Side-chain edits in a minibinder against UvrY

The target is the response regulator UvrY from Pseudomonadota.

Target sequence: MIHVLLLDDHAVVRAGYRQLIDAEPDMCVVAACATSAQACEQLRLQQIDVAVVDLSLKDDSGLQAIQRLRARLASLRILVFTMHAQQSYALQALRAGALGYLTKDSDPQAMLDAVRQVAQGRRVFSSELVEAMLDPLEVERGGPLRQLTPREFDVLRLAAQGLATRAIAEAMHLGDKTVLNYMSLIRQKLGAANDLQLLRLAAQNGLVEL

Starting minibinder: MTDEERFAIRMFIFGAARAAREGRADVIYDAMFEHFSLATLEEAVEEFLADRDGREGPEFRRALRELRRRLRARS

Here is the predicted structure of the unmutated complex.
């Protein structure tokens, strides 16, 4: 029996996942959480084999949630299931410690199969993404956001969503100066002369819709 | 209908299709009527039936038509 934790901040989505997963004979949802704090608490209270995590959490970072959950339980296997189809998001999820990544436009059977594979410790990522990460020459083809750490990626994502420095600092539990330092480093890494160029790069790589 | 509702309803229908193999679909349809308005479910059924290139297959489409039947019975 595969014990699944859900982390998604939309109640109807959690209800849908529960119906899908609980219909299978070999898996069940044992916890459905809106925040990473709730998910961490459930890791203490129950045996959990797989966490299905959405990256688009309202008052939390899905990438940071992956890191927090893994820090609490190193054996936890994490499957990301998200609206974001861009390879930059999948790369950052892999770097944060996820074992698999699927988009929500995937066939529901693929999601169930991914839960099973991830529960066995197998990676579920596109072969193109895995190849791009393992071949240094392919890194340039994966776009400029490959240079960012998960934390730098999260800062850029929030900035591209229109959050001011103070709001980013609050969302990430950082000081204002720390956020400014991240923004400077991101501009340097990406070769952006200003915030307009930076936002253009973010949009080109799927962090925002323009 | 929001994107979250569209996604969730699709998951419920897929779950109902699988539960129907064991005669347990009623519980899932009842849960749909508890979580969504009739108008939202009607919109989803119309949208999903119109998608002839969908990848969900015949079991999903049977469950979708069953949802439509249950919606009509309540109007």
């Amino acid at each position: 029996m595969i014990h699944v934790l859900l982390l998604d901040d939309h109640a109807v989505v959690r209800a849908g996942y529960r119906q899908l997963i609980d219909a299978e004979p070999d898996m069940c949802v044992v916890a459905a959480c809106a925040t990473s704090a709730q998910a961490c608490e459930q890791l203490r209270l129950q045996q959990i084999d797989v966490a299905v995590v959405d990256l688009s959490l309202k008052d939390d970072s899905g990438l940071q949630a992956i890191q927090r959950l893994r820090a609490r339980l190193a054996s936890l296997r994490i499957l990301v299931f998200t609206m974001h189809a861009q390879q930059s998001y999948a790369l950052q999820a892999l770097r944060a410690g996820a074992l698999g990544y699927l988009t929500k436009d995937s066939d529901p059977q693929a999601m169930l199969d991914a839960v099973r594979q991830v529960a066995q410790g197998r990676r579920v990522f596109s072969s193109e993404l895995v190849e791009a990460m393992l071949d240094p020459l392919e890194v340039e083809r994966g776009g400029p956001l490959r240079q960012l750490t998960p934390r730098e990626f999260d800062v850029l994502r929030l900035a591209a969503q229109g959050l001011a420095t103070r709001a980013i600092a609050e969302a990430m539990h950082l000081g204002d100066k720390t956020v400014l330092n991240y923004m400077s480093l991101i501009r340097q890494k990406l070769g952006a002369a200003n915030d307009l160029q930076l936002l253009r790069l973010a949009a080109q790589n799927g962090l925002v819709e323009l | 209908m929001t994107d979250e509702e569209r996604f969730a309803i699709r998951m419920f229908i897929f779950g109902a299709a699988r539960a129907a193999r064991e005669g347990r679909a009623d519980v899932i349809y009842d849960a749909m009527f508890e979580h969504f308005s009739l108008a939202t479910l009607e919109e989803a059924v119309e949208e999903f039936l119109a998608d002839r290139d969908g990848r969900e297959g015949p079991e999903f489409r049977r469950a979708l038509r069953e949802l439509r039947r249950r919606l009509r019975a309540r109007s």

All structures and outcomes here are computer predictions rather than measurements, with binding judged by how a model scores the interface.

The first candidate makes the edits F12D and I28Y in the starting binder, which serves as the reference until a candidate surpasses it. Predicted binding is far weaker. In the reference, binder F12 on helix 1 lies against target A15, G16 and Q19, while binder I28 on helix 2 only grazes that glutamine. The edited binder cannot be placed on the target with confidence. Burying a charged aspartate against alanine and glycine is a plausible cause, although the two edits are not separated.

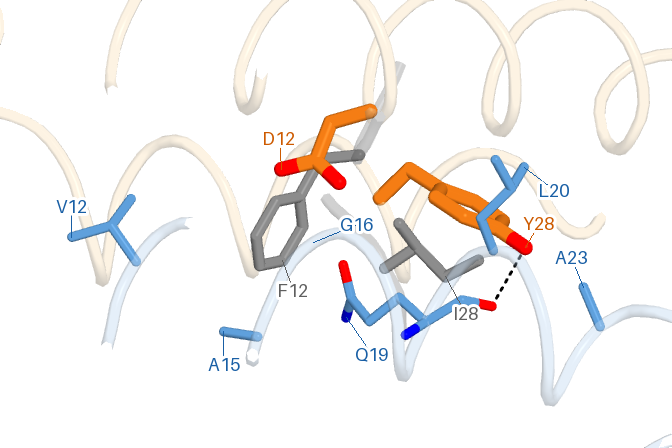
Binder edits F12D and I28Y near target A15, G16 and Q19, with old side chains in gray, new ones in orange and target residues in blue. Dashes in these pictures mark polar contacts in a single prediction; only those that persist from model to model count as bonds in the text.

Pairing F7I with F12L gives a candidate that scores below the reference. Binder F7 on helix 1 contacts target V13, Y17, F81 and K104, whereas isoleucine reaches only target M83 and K104. Leucine at binder position 12 loses target A15. Some neighboring contacts rearrange, but the smaller, branched side chains may cover this surface less well.

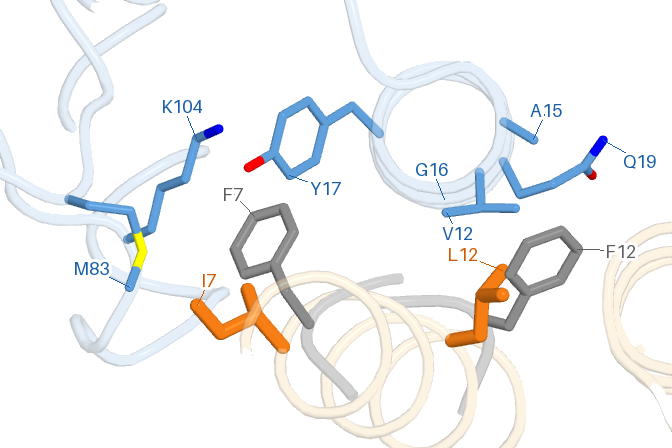
Binder edits F7I and F12L beside target A15, G16, Y17, Q19, M83 and K104.

With M11L and A19L, the binder comes out ahead in the prediction. Leucine at binder position 11 keeps target G16 and P108 and exchanges target L20 for Y17. Farther along helix 1, binder A19 has no lasting partner, but the longer leucine reaches target A23. Either change in nonpolar packing could account for the gain. Both edits enter the new reference.

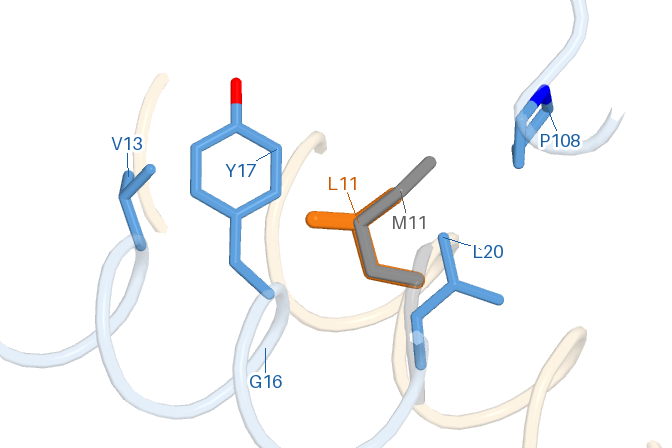
Binder edit M11L among target G16, Y17, L20 and P108.

The single edit I28V is predicted to be beneficial and is carried forward. Binder I28 rests on target Q19 in the current reference, and valine, one carbon smaller, hardly reaches it. Meanwhile, binder L11 gains target L20. Trimming helix 2 may let helix 1 settle more closely, so that a lighter contact in one place allows a better fit in another.

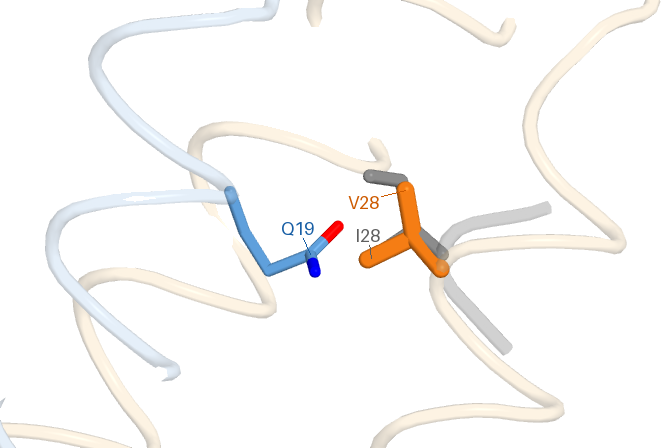
Binder edit I28V next to target Q19.

A candidate carrying E4L and R10W is far inferior by the score. Leucine at binder position 4 meets target H10 and V13, just as glutamate does. Tryptophan at binder position 10 keeps target P108 and adds S106, but binder L11 loses target L20. The bulky ring may displace helix 1, or the lost charges may matter; the contacts do not settle which.

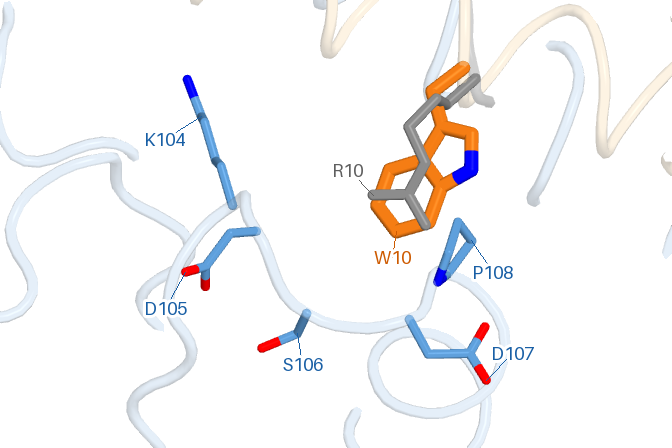
Binder edit R10W alongside target residues K104 to P108.

When H35F is combined with R55K, predicted binding is weaker. Binder position 35 on helix 2 touches target A15 with either ring. In a binder loop, R55 brushes target D105, while lysine makes no consistent contact. These small differences do not clearly explain the loss, and neither edit is kept.

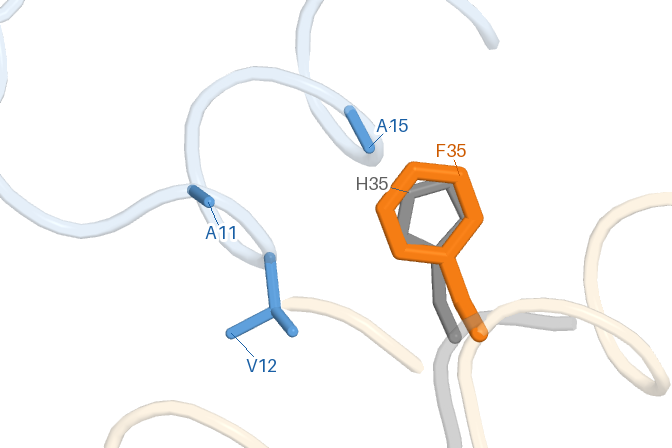
Binder edit H35F near target A11, V12 and A15.

The edits F12D and H35L together come out far behind in the prediction. The reference covers target A15, G16 and Q19 with binder F12, and binder H35 also meets that alanine; the candidate has no reliable bound arrangement. Aspartate at position 12 has now accompanied this result with two different partner edits, strengthening the inference that the patch disfavors a negative charge.

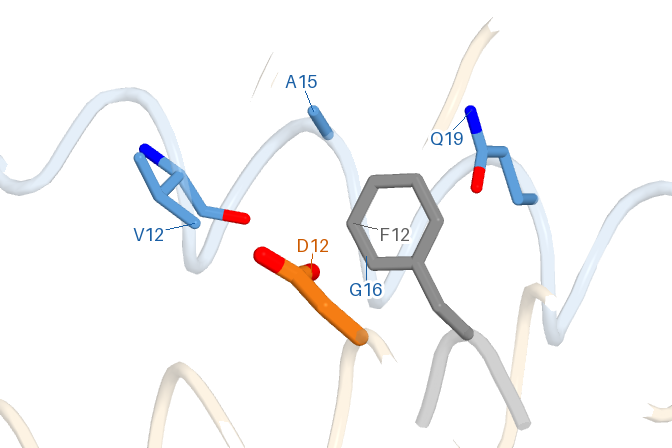
Binder edit F12D facing target V12, A15, G16 and Q19.

The candidate with F12M and F60Q is superior by the score and becomes the reference. Methionine preserves the contacts of binder F12 with target A15, G16 and Q19, and binder A31 now reaches that glutamine too. A flexible, unbranched side chain may follow this surface better than a rigid ring. Binder position 60, on helix 4, has no stable target contact before or after, but an indirect contribution cannot be excluded.

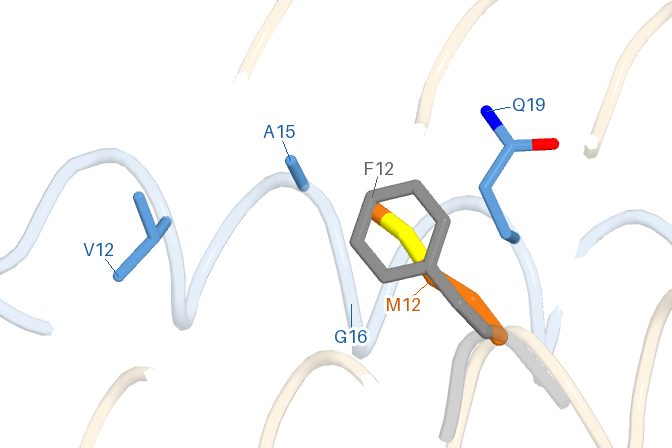
Binder edit F12M beside target V12, A15, G16 and Q19.

On its own, R18P is predicted to be strongly deleterious. Binder R18 forms a salt bridge with target E24 and a hydrogen bond to target Q109. Proline gives up both and merely contacts target A23. It also lacks the backbone amide hydrogen used in helical hydrogen bonding, so strain in helix 1 may add to the cost.

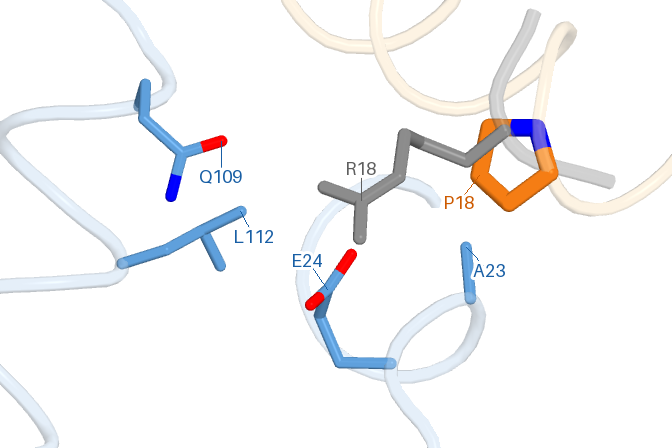
Binder edit R18P with target A23, E24 and Q109.

Introducing D3E and F14W leaves predicted binding about the same, and the reference stands. Either acid at binder position 3 only skims target M83. Binder F14 lies against target L20, P108, Q109 and L112, whereas tryptophan gives up the two leucines and picks up target D107. Elsewhere, binder R10 gains target P108 and binder F7 loses target M111, so gains and losses may roughly cancel.

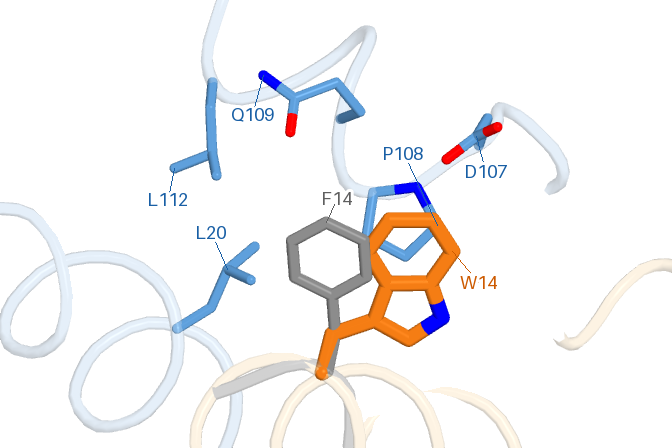
Binder edit F14W among target L20, D107, P108, Q109 and L112.

The L11Q candidate scores below the reference. Binder L11 sits among target G16, Y17, L20 and P108, a largely hydrophobic group. Glutamine retains all but the tyrosine, while binder F7 trades target M111 for F81. The likely penalty is that a polar amide leaves water without finding hydrogen-bond partners in return.

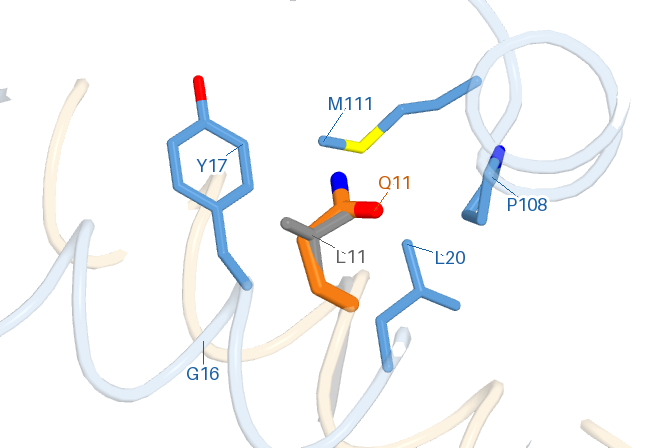
Binder edit L11Q surrounded by target G16, Y17, L20 and P108.

Predicted binding is much weaker with L11E and A31G, and no dependable complex emerges. Glutamate would bring a charge into the hydrophobic site of binder L11, where even neutral glutamine is unfavorable. Glycine removes the methyl group of binder A31, a neighbor of target Q19, and tends to loosen helices. Both edits could contribute.

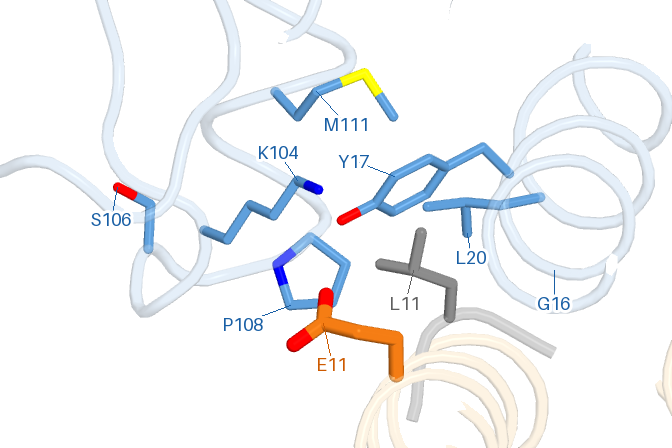
Binder edit L11E near target G16, Y17, L20 and P108.

The edit D3N is predicted to be neutral and is not adopted. Binder D3 makes only glancing contact with target M83, and asparagine has no regular partner. The negative charge at this peripheral position appears to matter little.

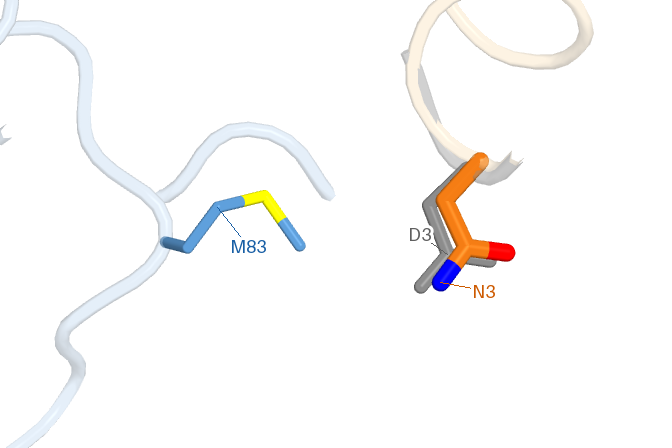
Binder edit D3N beside target M83.

With F7Y and V27T, the candidate comes out behind in the prediction. Binder F7 contacts target V13, Y17, K104 and M111; tyrosine keeps target Y17 and K104 and adds F81, but loses V13 and M111. Binder position 27 stays at the fringe of target Q19. The larger change in contacts suggests that the tyrosine hydroxyl fits poorly in this mostly nonpolar site, though threonine could also affect helix 2.

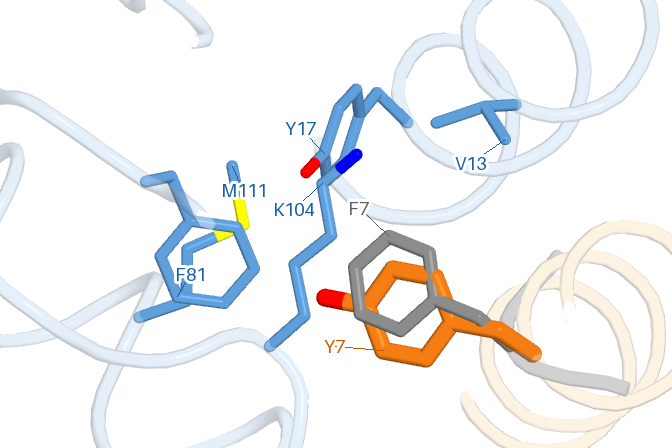
Binder edit F7Y among target V13, Y17, F81, K104 and M111.

Together, A31S and F36W score far below the reference. Serine at binder position 31 keeps its contact with target Q19 and adds a hydrogen bond to it. Tryptophan at binder loop position 36 still meets target V12, but binder A8 loses that valine, and binder F7 shifts from target M111 to F81. The larger ring may crowd the site. Whichever edit is responsible, an added hydrogen bond does not guarantee stronger predicted binding.

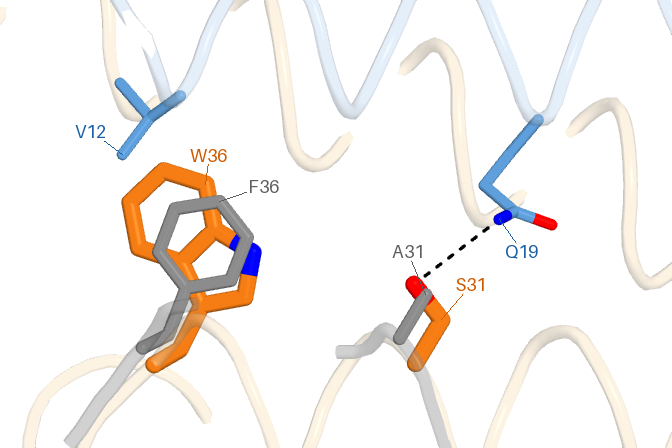
Binder edits A31S and F36W with target V12 and Q19.

The pair E4D and A8V is predicted to be highly deleterious. Binder E4 lies along target H10 and V13, but the shorter aspartate loses both and just grazes target M83. Valine at binder position 8 keeps target V12 and adds V13, while binder F7 exchanges target V13 for F81. Lost reach at position 4 and extra bulk at position 8 are both reasonable explanations.

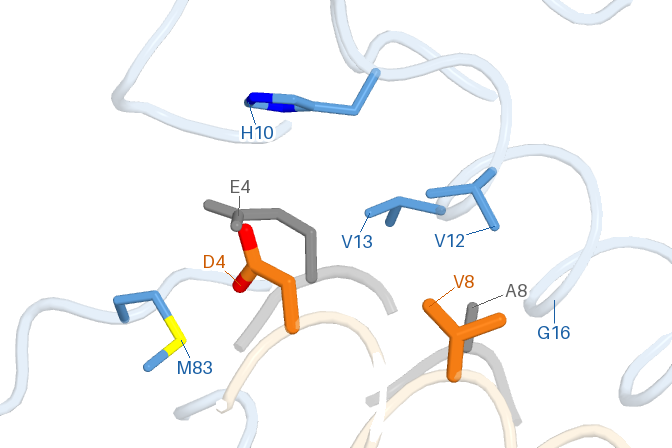
Binder edits E4D and A8V near target H10, V12, V13 and M83.

A candidate with H35Y alone scores about level with the reference, which is retained. Tyrosine keeps the contact of binder H35 with target A15 and adds target V12, to no evident benefit. This tolerance of another ring hints that R55K contributed to the earlier loss alongside H35F, although tyrosine and phenylalanine need not behave alike.

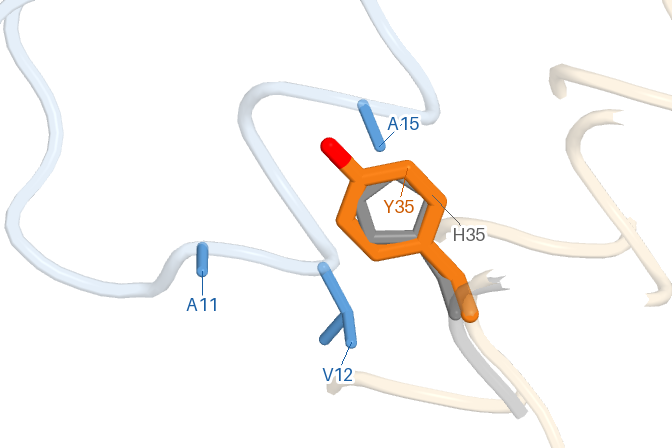
Binder edit H35Y next to target A11, V12 and A15.

Combining L11H with H35Y makes predicted binding far weaker. Histidine at binder position 11 keeps target Y17, L20 and P108 but loses G16, while binder Y35 spreads over target A11, V12 and A15. Binder F7 loses target V13 and Y17, and binder E4 leaves target H10 to approach the like charges of target D8 and D54. Since H35Y alone is neutral, L11H is the probable cause, perhaps because its rigid polar ring unseats helix 1.

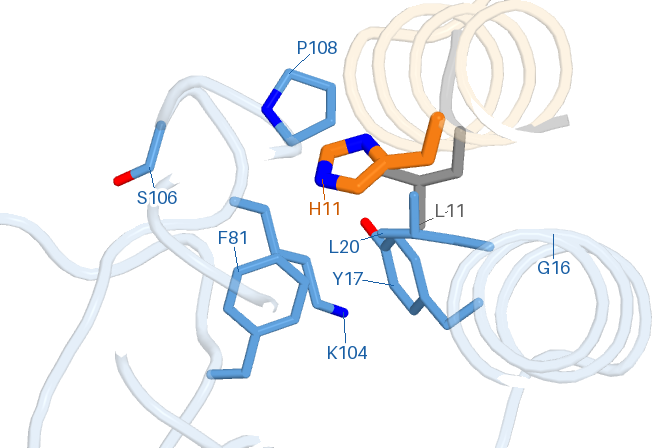
Binder edit L11H among target G16, Y17, L20 and P108.

The best design overall carries M11L, F12M, A19L, I28V and F60Q. Its predicted binding is far stronger than that of the start, and its interface is modelled with confidence.

Final sequence: MTDEERFAIRLMIFGAARLAREGRADVVYDAMFEHFSLATLEEAVEEFLADRDGREGPEQRRALRELRRRLRARS

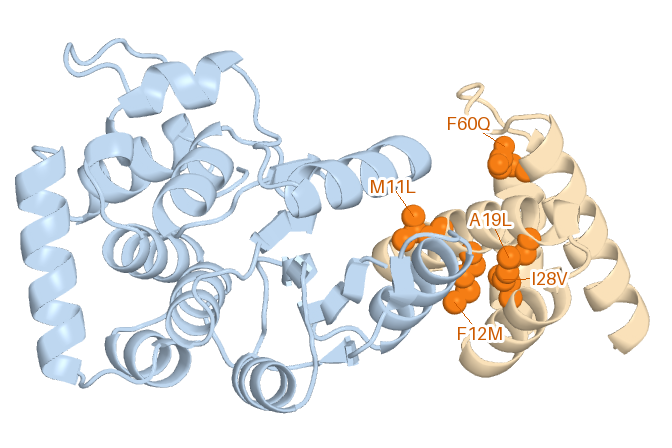
The whole final complex, with the target in pale blue, the binder in pale orange and side chains that differ from the start as orange spheres.

Against UvrY, the predictions favor a largely nonpolar face on binder helix 1. They prefer phenylalanine at position 7 against target V13, Y17, K104 and M111, and leucine at position 11 among target G16, Y17, L20 and P108. Position 12 suits a hydrophobic side chain that spans target A15, G16 and Q19, with methionine in the best design. Position 14 appears to accept either phenylalanine or tryptophan near target P108, and leucine at position 19 extends the face to target A23. Arginine at position 18 supplies the polar links to target E24 and Q109.

Around this face, the favored binder keeps the long E4 beside target H10 and V13, the small A8 and aromatic F36 at target V12, and the compact V28 and A31 at target Q19. Histidine or tyrosine at binder position 35 covers target A15, and binder R55 hydrogen bonds to the backbone of target D105. The predictions disfavor polar or charged residues at binder position 11, aspartate at 12 and proline at 18. With less certainty, because the edits come in pairs, they also discourage replacing binder E4 or F7 and adding bulk at positions 8, 10 or 36.